The target is a chemotaxis protein from Burkholderiales.

Target sequence: MPARKTPVASTAPVPSASPAPSSSPAPKKPALAAATVDSLTQLQQVKSDLEAVMLKLMAVDRTKLSPDDRATWEDQVDTIDLAIARARSALLKGLSDAFDKELPDIGTATASLAKSLEKLQKVADIIDAVAGVLGVVEKVITLGR

Starting binder: SEEEVRRVARRYVREHVRVIRDSPDSSPEEIEAALNRAHRRYRDRVLDSPIEDRVELMEALFEAHDKVHERFFAYVGSGGKMSLDDLLRRIERI

Predicted complex (target, then binder):
Amino acid sequence: MPARKTPVASTAPVPSASPAPSSSPAPKKPALAAATVDSLTQLQQVKSDLEAVMLKLMAVDRTKLSPDDRATWEDQVDTIDLAIARARSALLKGLSDAFDKELPDIGTATASLAKSLEKLQKVADIIDAVAGVLGVVEKVITLGR
Amino acid sequence: SEEEVRRVARRYVREHVRVIRDSPDSSPEEIEAALNRAHRRYRDRVLDSPIEDRVELMEALFEAHDKVHERFFAYVGSGGKMSLDDLLRRIERI
């Protein structure tokens, strides 16, 4: 039984293969898949929070803005809309890894801003609050291509 | 009104159908850019709407845009198994 059939298989190759990292690959695949899902979930949340910011910008009465404030508001509308388009494209193409470094900062800024905007009534305060997130958003748009 | 928002959303979806139908030789990236341009045209029309209607209109545009893009990228990713007519029918059901 084990005497003649097993000794051939257990002689040479087993020692060199056993101690090595060859037994590690399987655990990394589940961790990588989980990290990818977390990144796409975070990107979905960032997109949703950016949409909430856009909805607040849509509520701004541009007839009450100075010419300089109107130009700023128009730039904010375009920049946020581009960020939403980039996030949507990344979600649908599974490109979340391209944004991994920037996503937490954008997510924090946009979620905090979306909540703060629910209570703001003065147009100037809304414009100022949105400006705080624009730098981070424009960085992602520029760096993400 | 709710009926007006629904009418705008359906017109918006039909414009996206037209963009895809008229672009049979375009790359997926070119079609996506054209869809985003159509979205911006409708966003600008929302900005010309009465301020009390804008949020509801814009929410409807975002929802419709997401549904169109989901179907479009499923078509692109199908490797030819989904016909263009199948794609357009799926979008028209939105």

All structures and effects on binding described here are computed predictions, not measurements.

What does N36E+M58R+E70Q do to the starting binder? It is predicted to be strongly deleterious. Binder position 36 stays marginal, and Q70 settles against target L92. Binder R58 meets target L55 and M58 as methionine did, but puts a charge on this greasy patch, a plausible cost that the combined swaps cannot confirm.

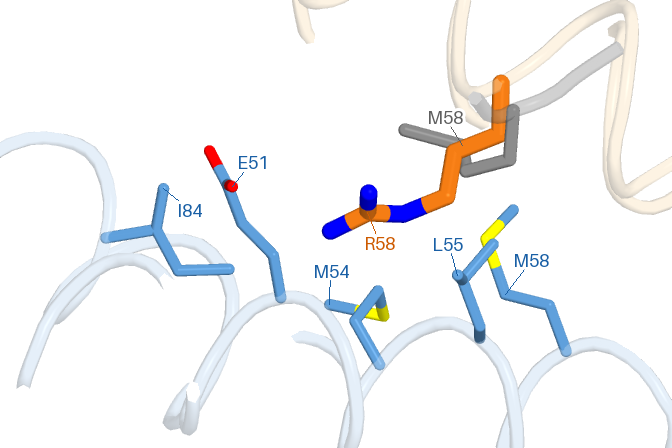
M58R is shown with the old side chain in gray, the new one in orange and target residues, including L55 and M58, in blue. Here and below, any dashes link polar atoms that lie close in one sampled model; the text counts only contacts that most of the models share.

How does the starting binder fare with V55M+F62D? The predicted effect is very deleterious. Binder F62 lay against target E51, M54, L55 and I84, whereas aspartate gives up that packing and probably repels E51. Binder position 55 now only grazes target L55, and the binder shifts.

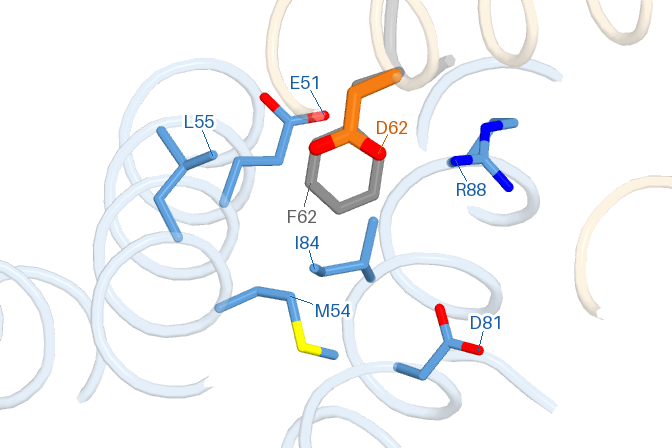
F62D is shown among target E51, M54, L55 and I84.

What happens with R43K+M58I? This mutant is predicted to be beneficial and becomes the best design so far. Binder K43 keeps arginine's salt bridge to target D78, leaves V77 and rests against D81 instead of pairing with it. Binder I58 retains target M58 but loses L55, while binder L47 gains target V77. The shorter side chains may fit better while preserving charge and hydrophobicity, though neither can be credited alone.

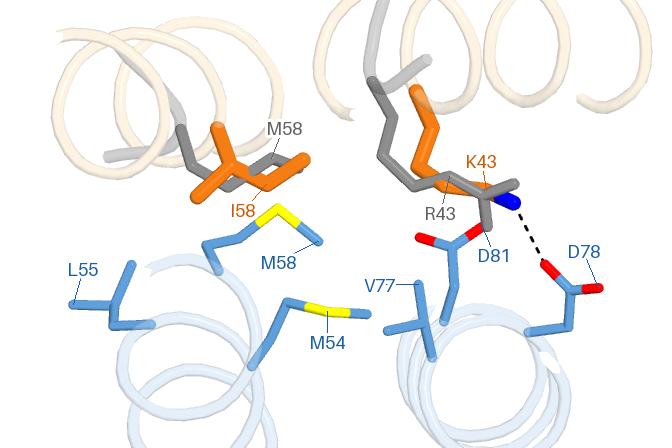
R43K+M58I appears beside target L55, M58, V77, D78 and D81.

With K43 and I58 in place, what follows from V46I+I58T? The pair is predicted to be highly deleterious. Binder position 46 only brushes target M58 before and after. Binder T58 touches target L55 as well as M58, so the trouble may be a polar hydroxyl on a nonpolar surface.

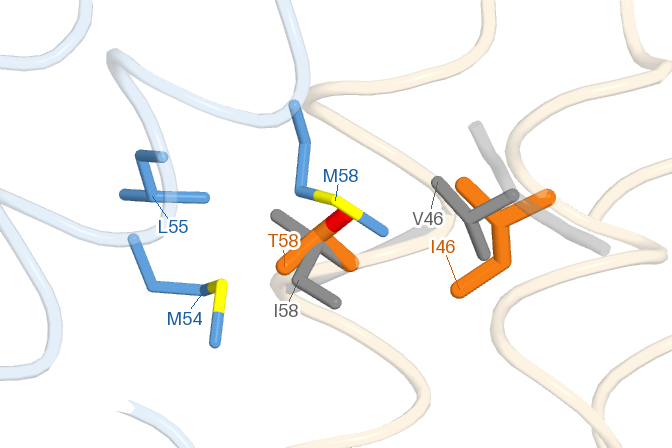
V46I+I58T is shown near target M54, L55 and M58, with the old binder laid onto the new pose.

What is the effect of E32R+E59D+E70M? It is predicted to be severely deleterious, and the binder cannot be placed reliably. Binder E32 had hydrogen-bonded to target S89 and paired with K93, while binder E59 and E70 touched target L55 and L92, respectively. Arginine might repel K93, but the new contacts are unknown.

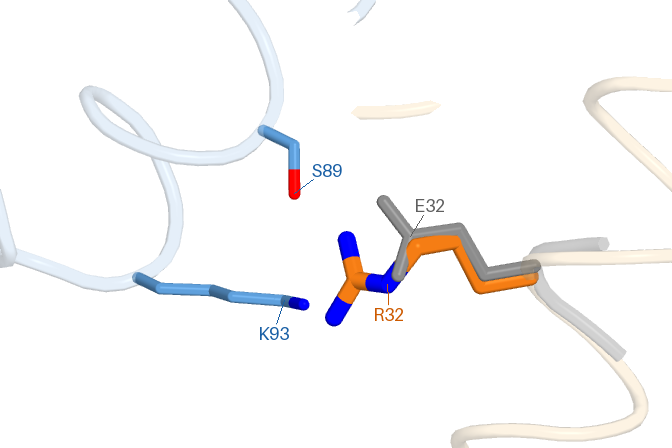
E32R is overlaid on the earlier pose beside target S89 and K93.

How does E32Q+F62W+E70Q compare with the best design so far? It is expected to be strongly deleterious. Binder Q32 loses target S89 and K93, and binder Q70 loosens from target L92. Binder W62 adds contacts with target L55 and R88, yet binder H65 loses its hydrogen bond to R88. The larger ring may disturb its neighbors.

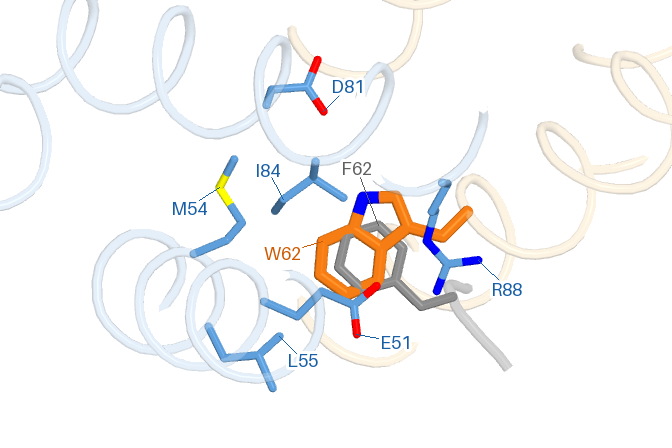
F62W is drawn with target E51, M54, L55, I84 and R88.

What about E32A+H65N+D66A? A large deleterious effect is predicted, with no dependable bound arrangement. Binder H65 had hydrogen-bonded to target R88, and binder D66 formed salt bridges with target K47 and R88. Alanines can replace neither those bridges nor E32's polar links, which probably contributes.

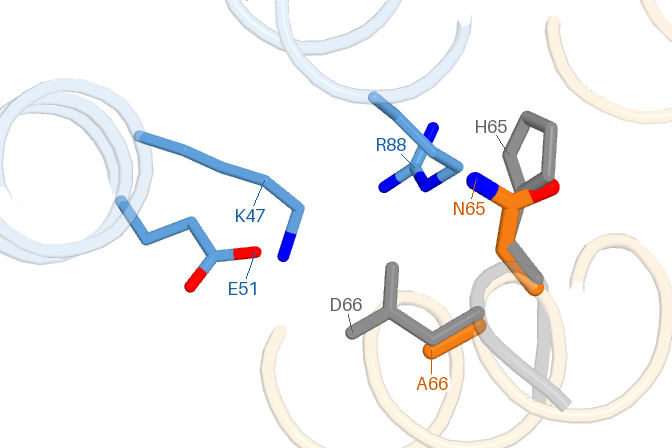
H65N+D66A is overlaid on the earlier pose near target K47, E51 and R88.

Where does I51L+H69V leave the design? This mutant is predicted to be very deleterious. Binder L51 touches target A59 and D61 as isoleucine did, and binder V69 keeps histidine's contact with target R88 while adding L92. The contacts do not explain the result.

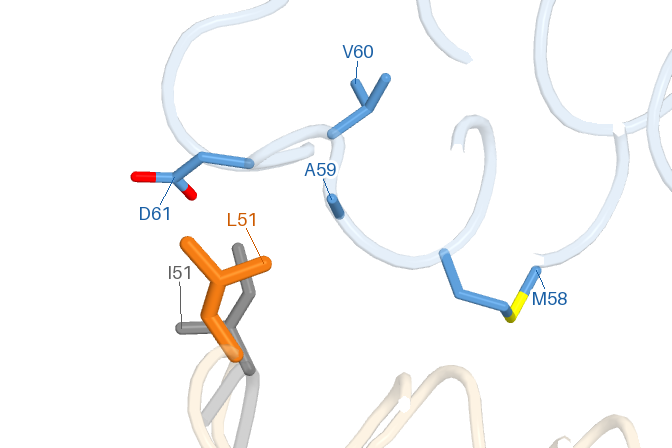
I51L is shown next to target M58, A59, V60 and D61.

What comes of K43F+L47Y+E59K? It is predicted to be deleterious. Binder F43 trades the salt bridge with target D78 for broader packing across M54, M58, V77 and D81. Binder Y47 loses target V77 and a backbone hydrogen bond to R62, while binder K59 still touches target L55. Binder E32 also loses its bridge to target K93, so the added packing may not repay the lost polar links.

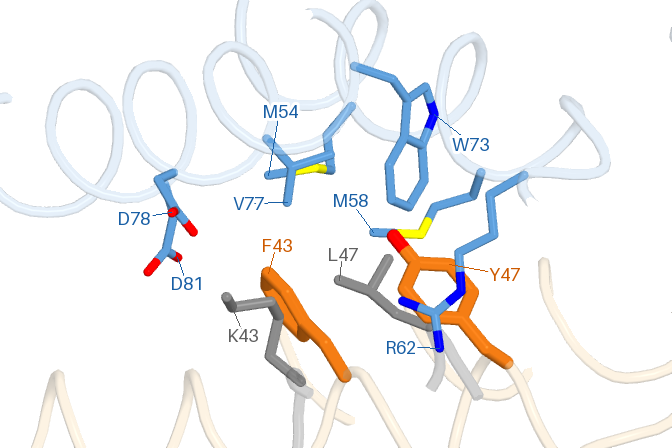
K43F+L47Y appears with target M58, R62, W73, V77, D78 and D81.

How is E32I+H39E+L47S expected to behave? The prediction is strongly deleterious, and the binder's position becomes uncertain. Binder H39 had hydrogen-bonded to target D81, which glutamate would likely repel. Serine is probably too small and polar to replace binder L47 against target M58, W73 and V77, and isoleucine cannot make E32's polar links.

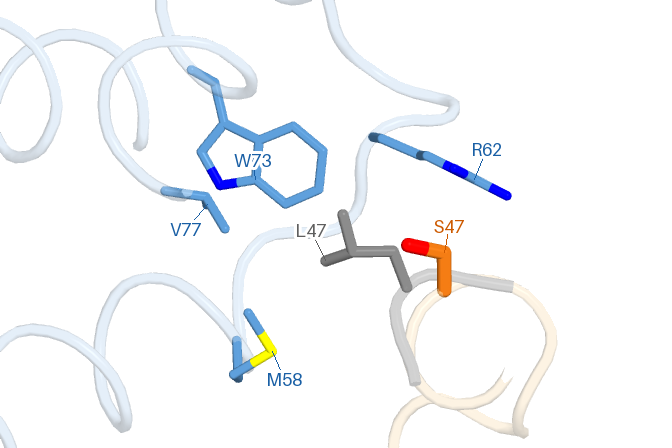
L47S is overlaid on the earlier pose among target M58, R62, W73 and V77.

What does E32N+R54Q+E59K bring? It is predicted to be highly deleterious. Binder R54 had lain against target M58 and hydrogen-bonded to the V60 backbone. The binder now docks differently, with its N32 on target L55, its K59 on target L40 and its Q54 skimming target V37. Losing polar anchors on two helices may permit the move.

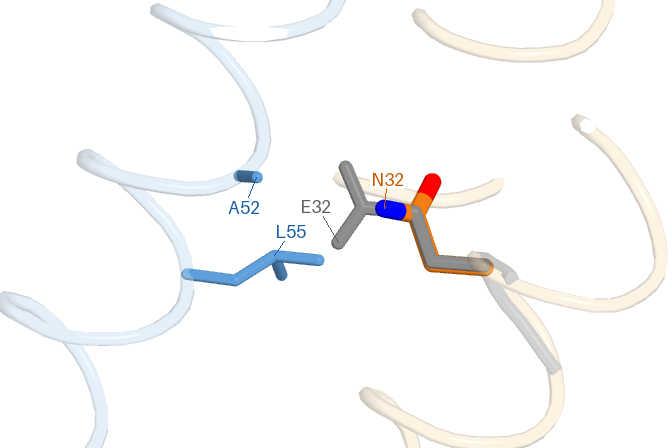
E32N is shown by target A52 and L55, with the old binder laid onto the new pose.

And E59D+E70L? These swaps are predicted to be severely deleterious. Binder D59 and L70 scarcely reach target L55 and L92, respectively, where the glutamates had rested. Glutamate's longer reach may matter, although these contact changes seem small for such an effect.

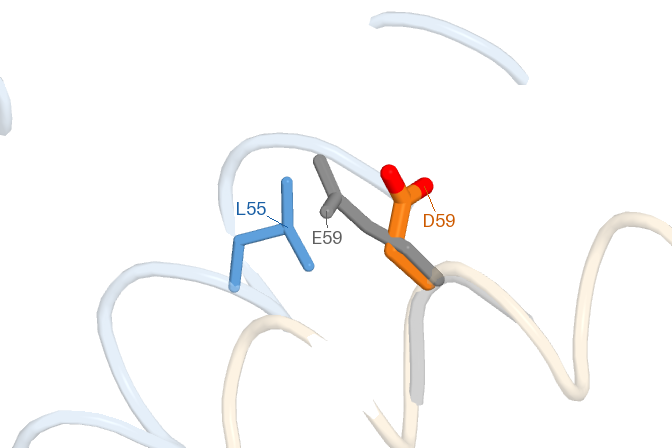
E59D is drawn opposite target L55.

How does R54W+D66R+H69N turn out? It is predicted to be very deleterious, and no trustworthy complex emerges. Arginine at binder position 66 would face target K47 and R88, replacing salt bridges with likely repulsion. Binder R54's bond to target V60 and binder H69's packing against target R88 may also suffer.

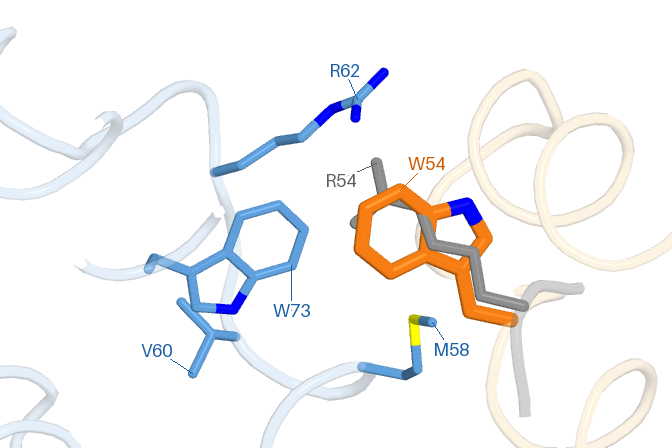
R54W is shown with target M58, V60, R62 and W73.

What results from A34L+D48E+F62L? The mutant is predicted to be beneficial, and all three swaps join the best design so far. Binder position 34 has no steady target contact either way, and binder E48 preserves the salt bridge to target R62. Binder L62 keeps target E51 but loses M54 and I84, while binder V55 gains target M58. A smaller hydrophobic residue may let the helix settle, but the contacts offer no clear explanation.

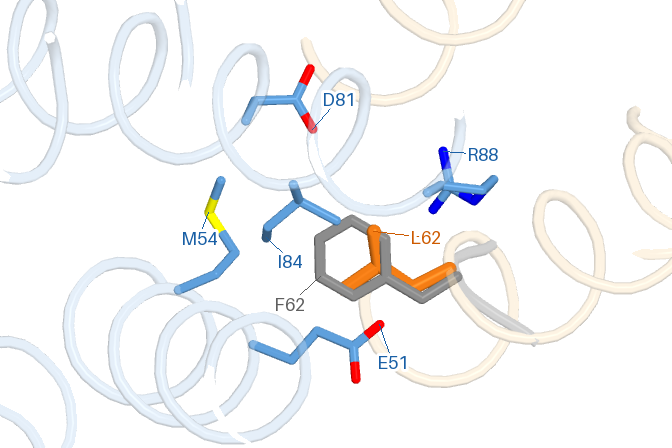
F62L appears among target E51, M54, I84 and R88.

On that background, what does E32D+E59I do? Its predicted effect is strongly deleterious, leaving the docking unresolved. Aspartate keeps binder E32's charge but may be too short to reach target S89 and K93. Branched isoleucine could also fit against target L55 less well than binder E59 did.

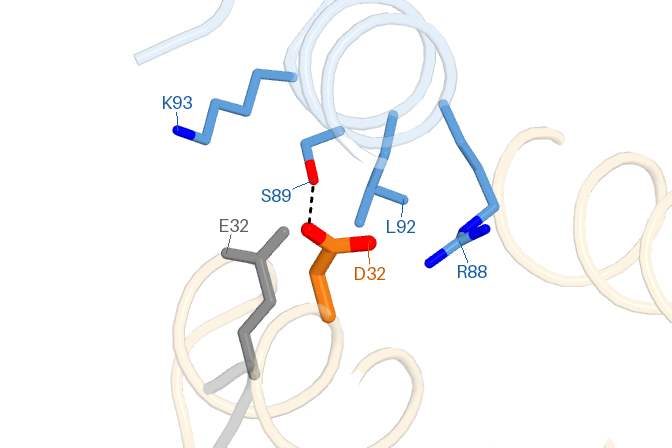
E32D is shown near target R88, S89, L92 and K93.

What is the outcome of H39A+K43V+I51L? It is predicted to be highly deleterious, with no reliable placement on the target. Alanine and valine cannot reproduce binder H39's hydrogen bond to target D81 or binder K43's bridge to target D78, likely leaving those acids unpartnered. Replacing binder I51, which touched target D61, may add to the cost.

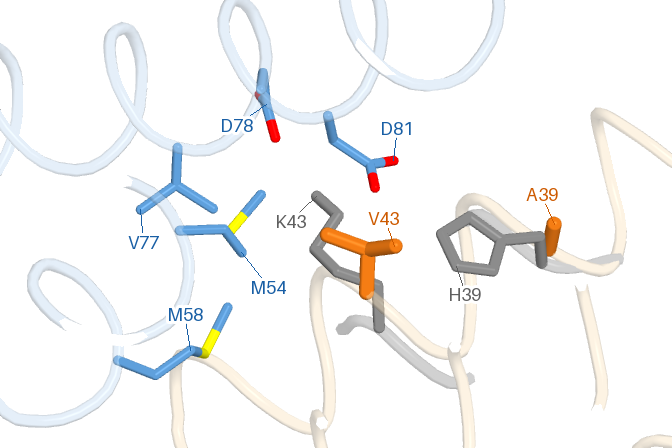
H39A+K43V is overlaid on the earlier pose beside target M58, D78 and D81.

The best design overall carries A34L+R43K+D48E+M58I+F62L, a combination predicted to be strongly beneficial relative to the start, with a confidently modelled interface.

Final binder: SEEEVRRVARRYVREHVRVIRDSPDSSPEEIEALLNRAHRRYKDRVLESPIEDRVELIEALLEAHDKVHERFFAYVGSGGKMSLDDLLRRIERI

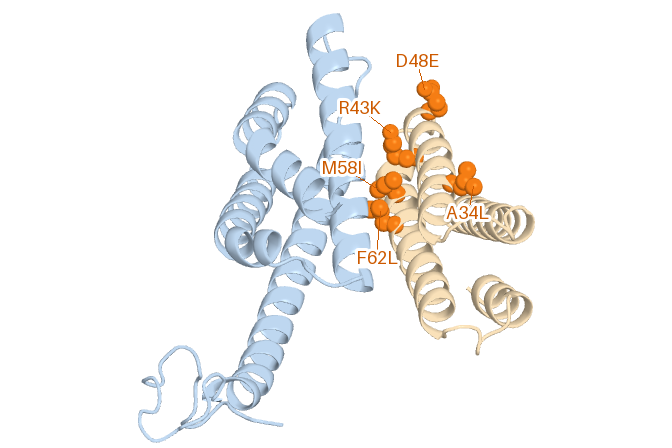
The final complex is shown with the target in pale blue, the binder in pale orange and side chains that differ from the start as orange spheres.

The predictions favor a binder whose second and third helices combine hydrophobic packing with matched polar contacts. Nonpolar binder L47, V55 and I58 cover the target patch of L55, M58, A59, W73 and V77, with binder I51 beside target D61. Binder position 62 appears to suit a medium-sized hydrophobic side chain, and binder F73 covers target L92 and K93.

Around this packing, the favored binder has glutamate at 32 for target S89 and K93, a hydrogen-bonding residue at 39 for target D81 and a positive charge at 43 for target D78. Acids at binder 48 and 66 meet target R62 and the K47 and R88 pair, respectively. Binder R54 holds the target's V60 backbone, binder E59 rests on target L55, and binder H65 and H69 lie against target R88.

The predictions disfavor polar or charged residues at binder 58, aspartate or tryptophan at 62, and removing or reversing the paired charges. Even conservative swaps at 32, 51 and 59 appear only in mutants predicted to be deleterious. Because every mutant combines swaps, each preference at a single position remains an inference.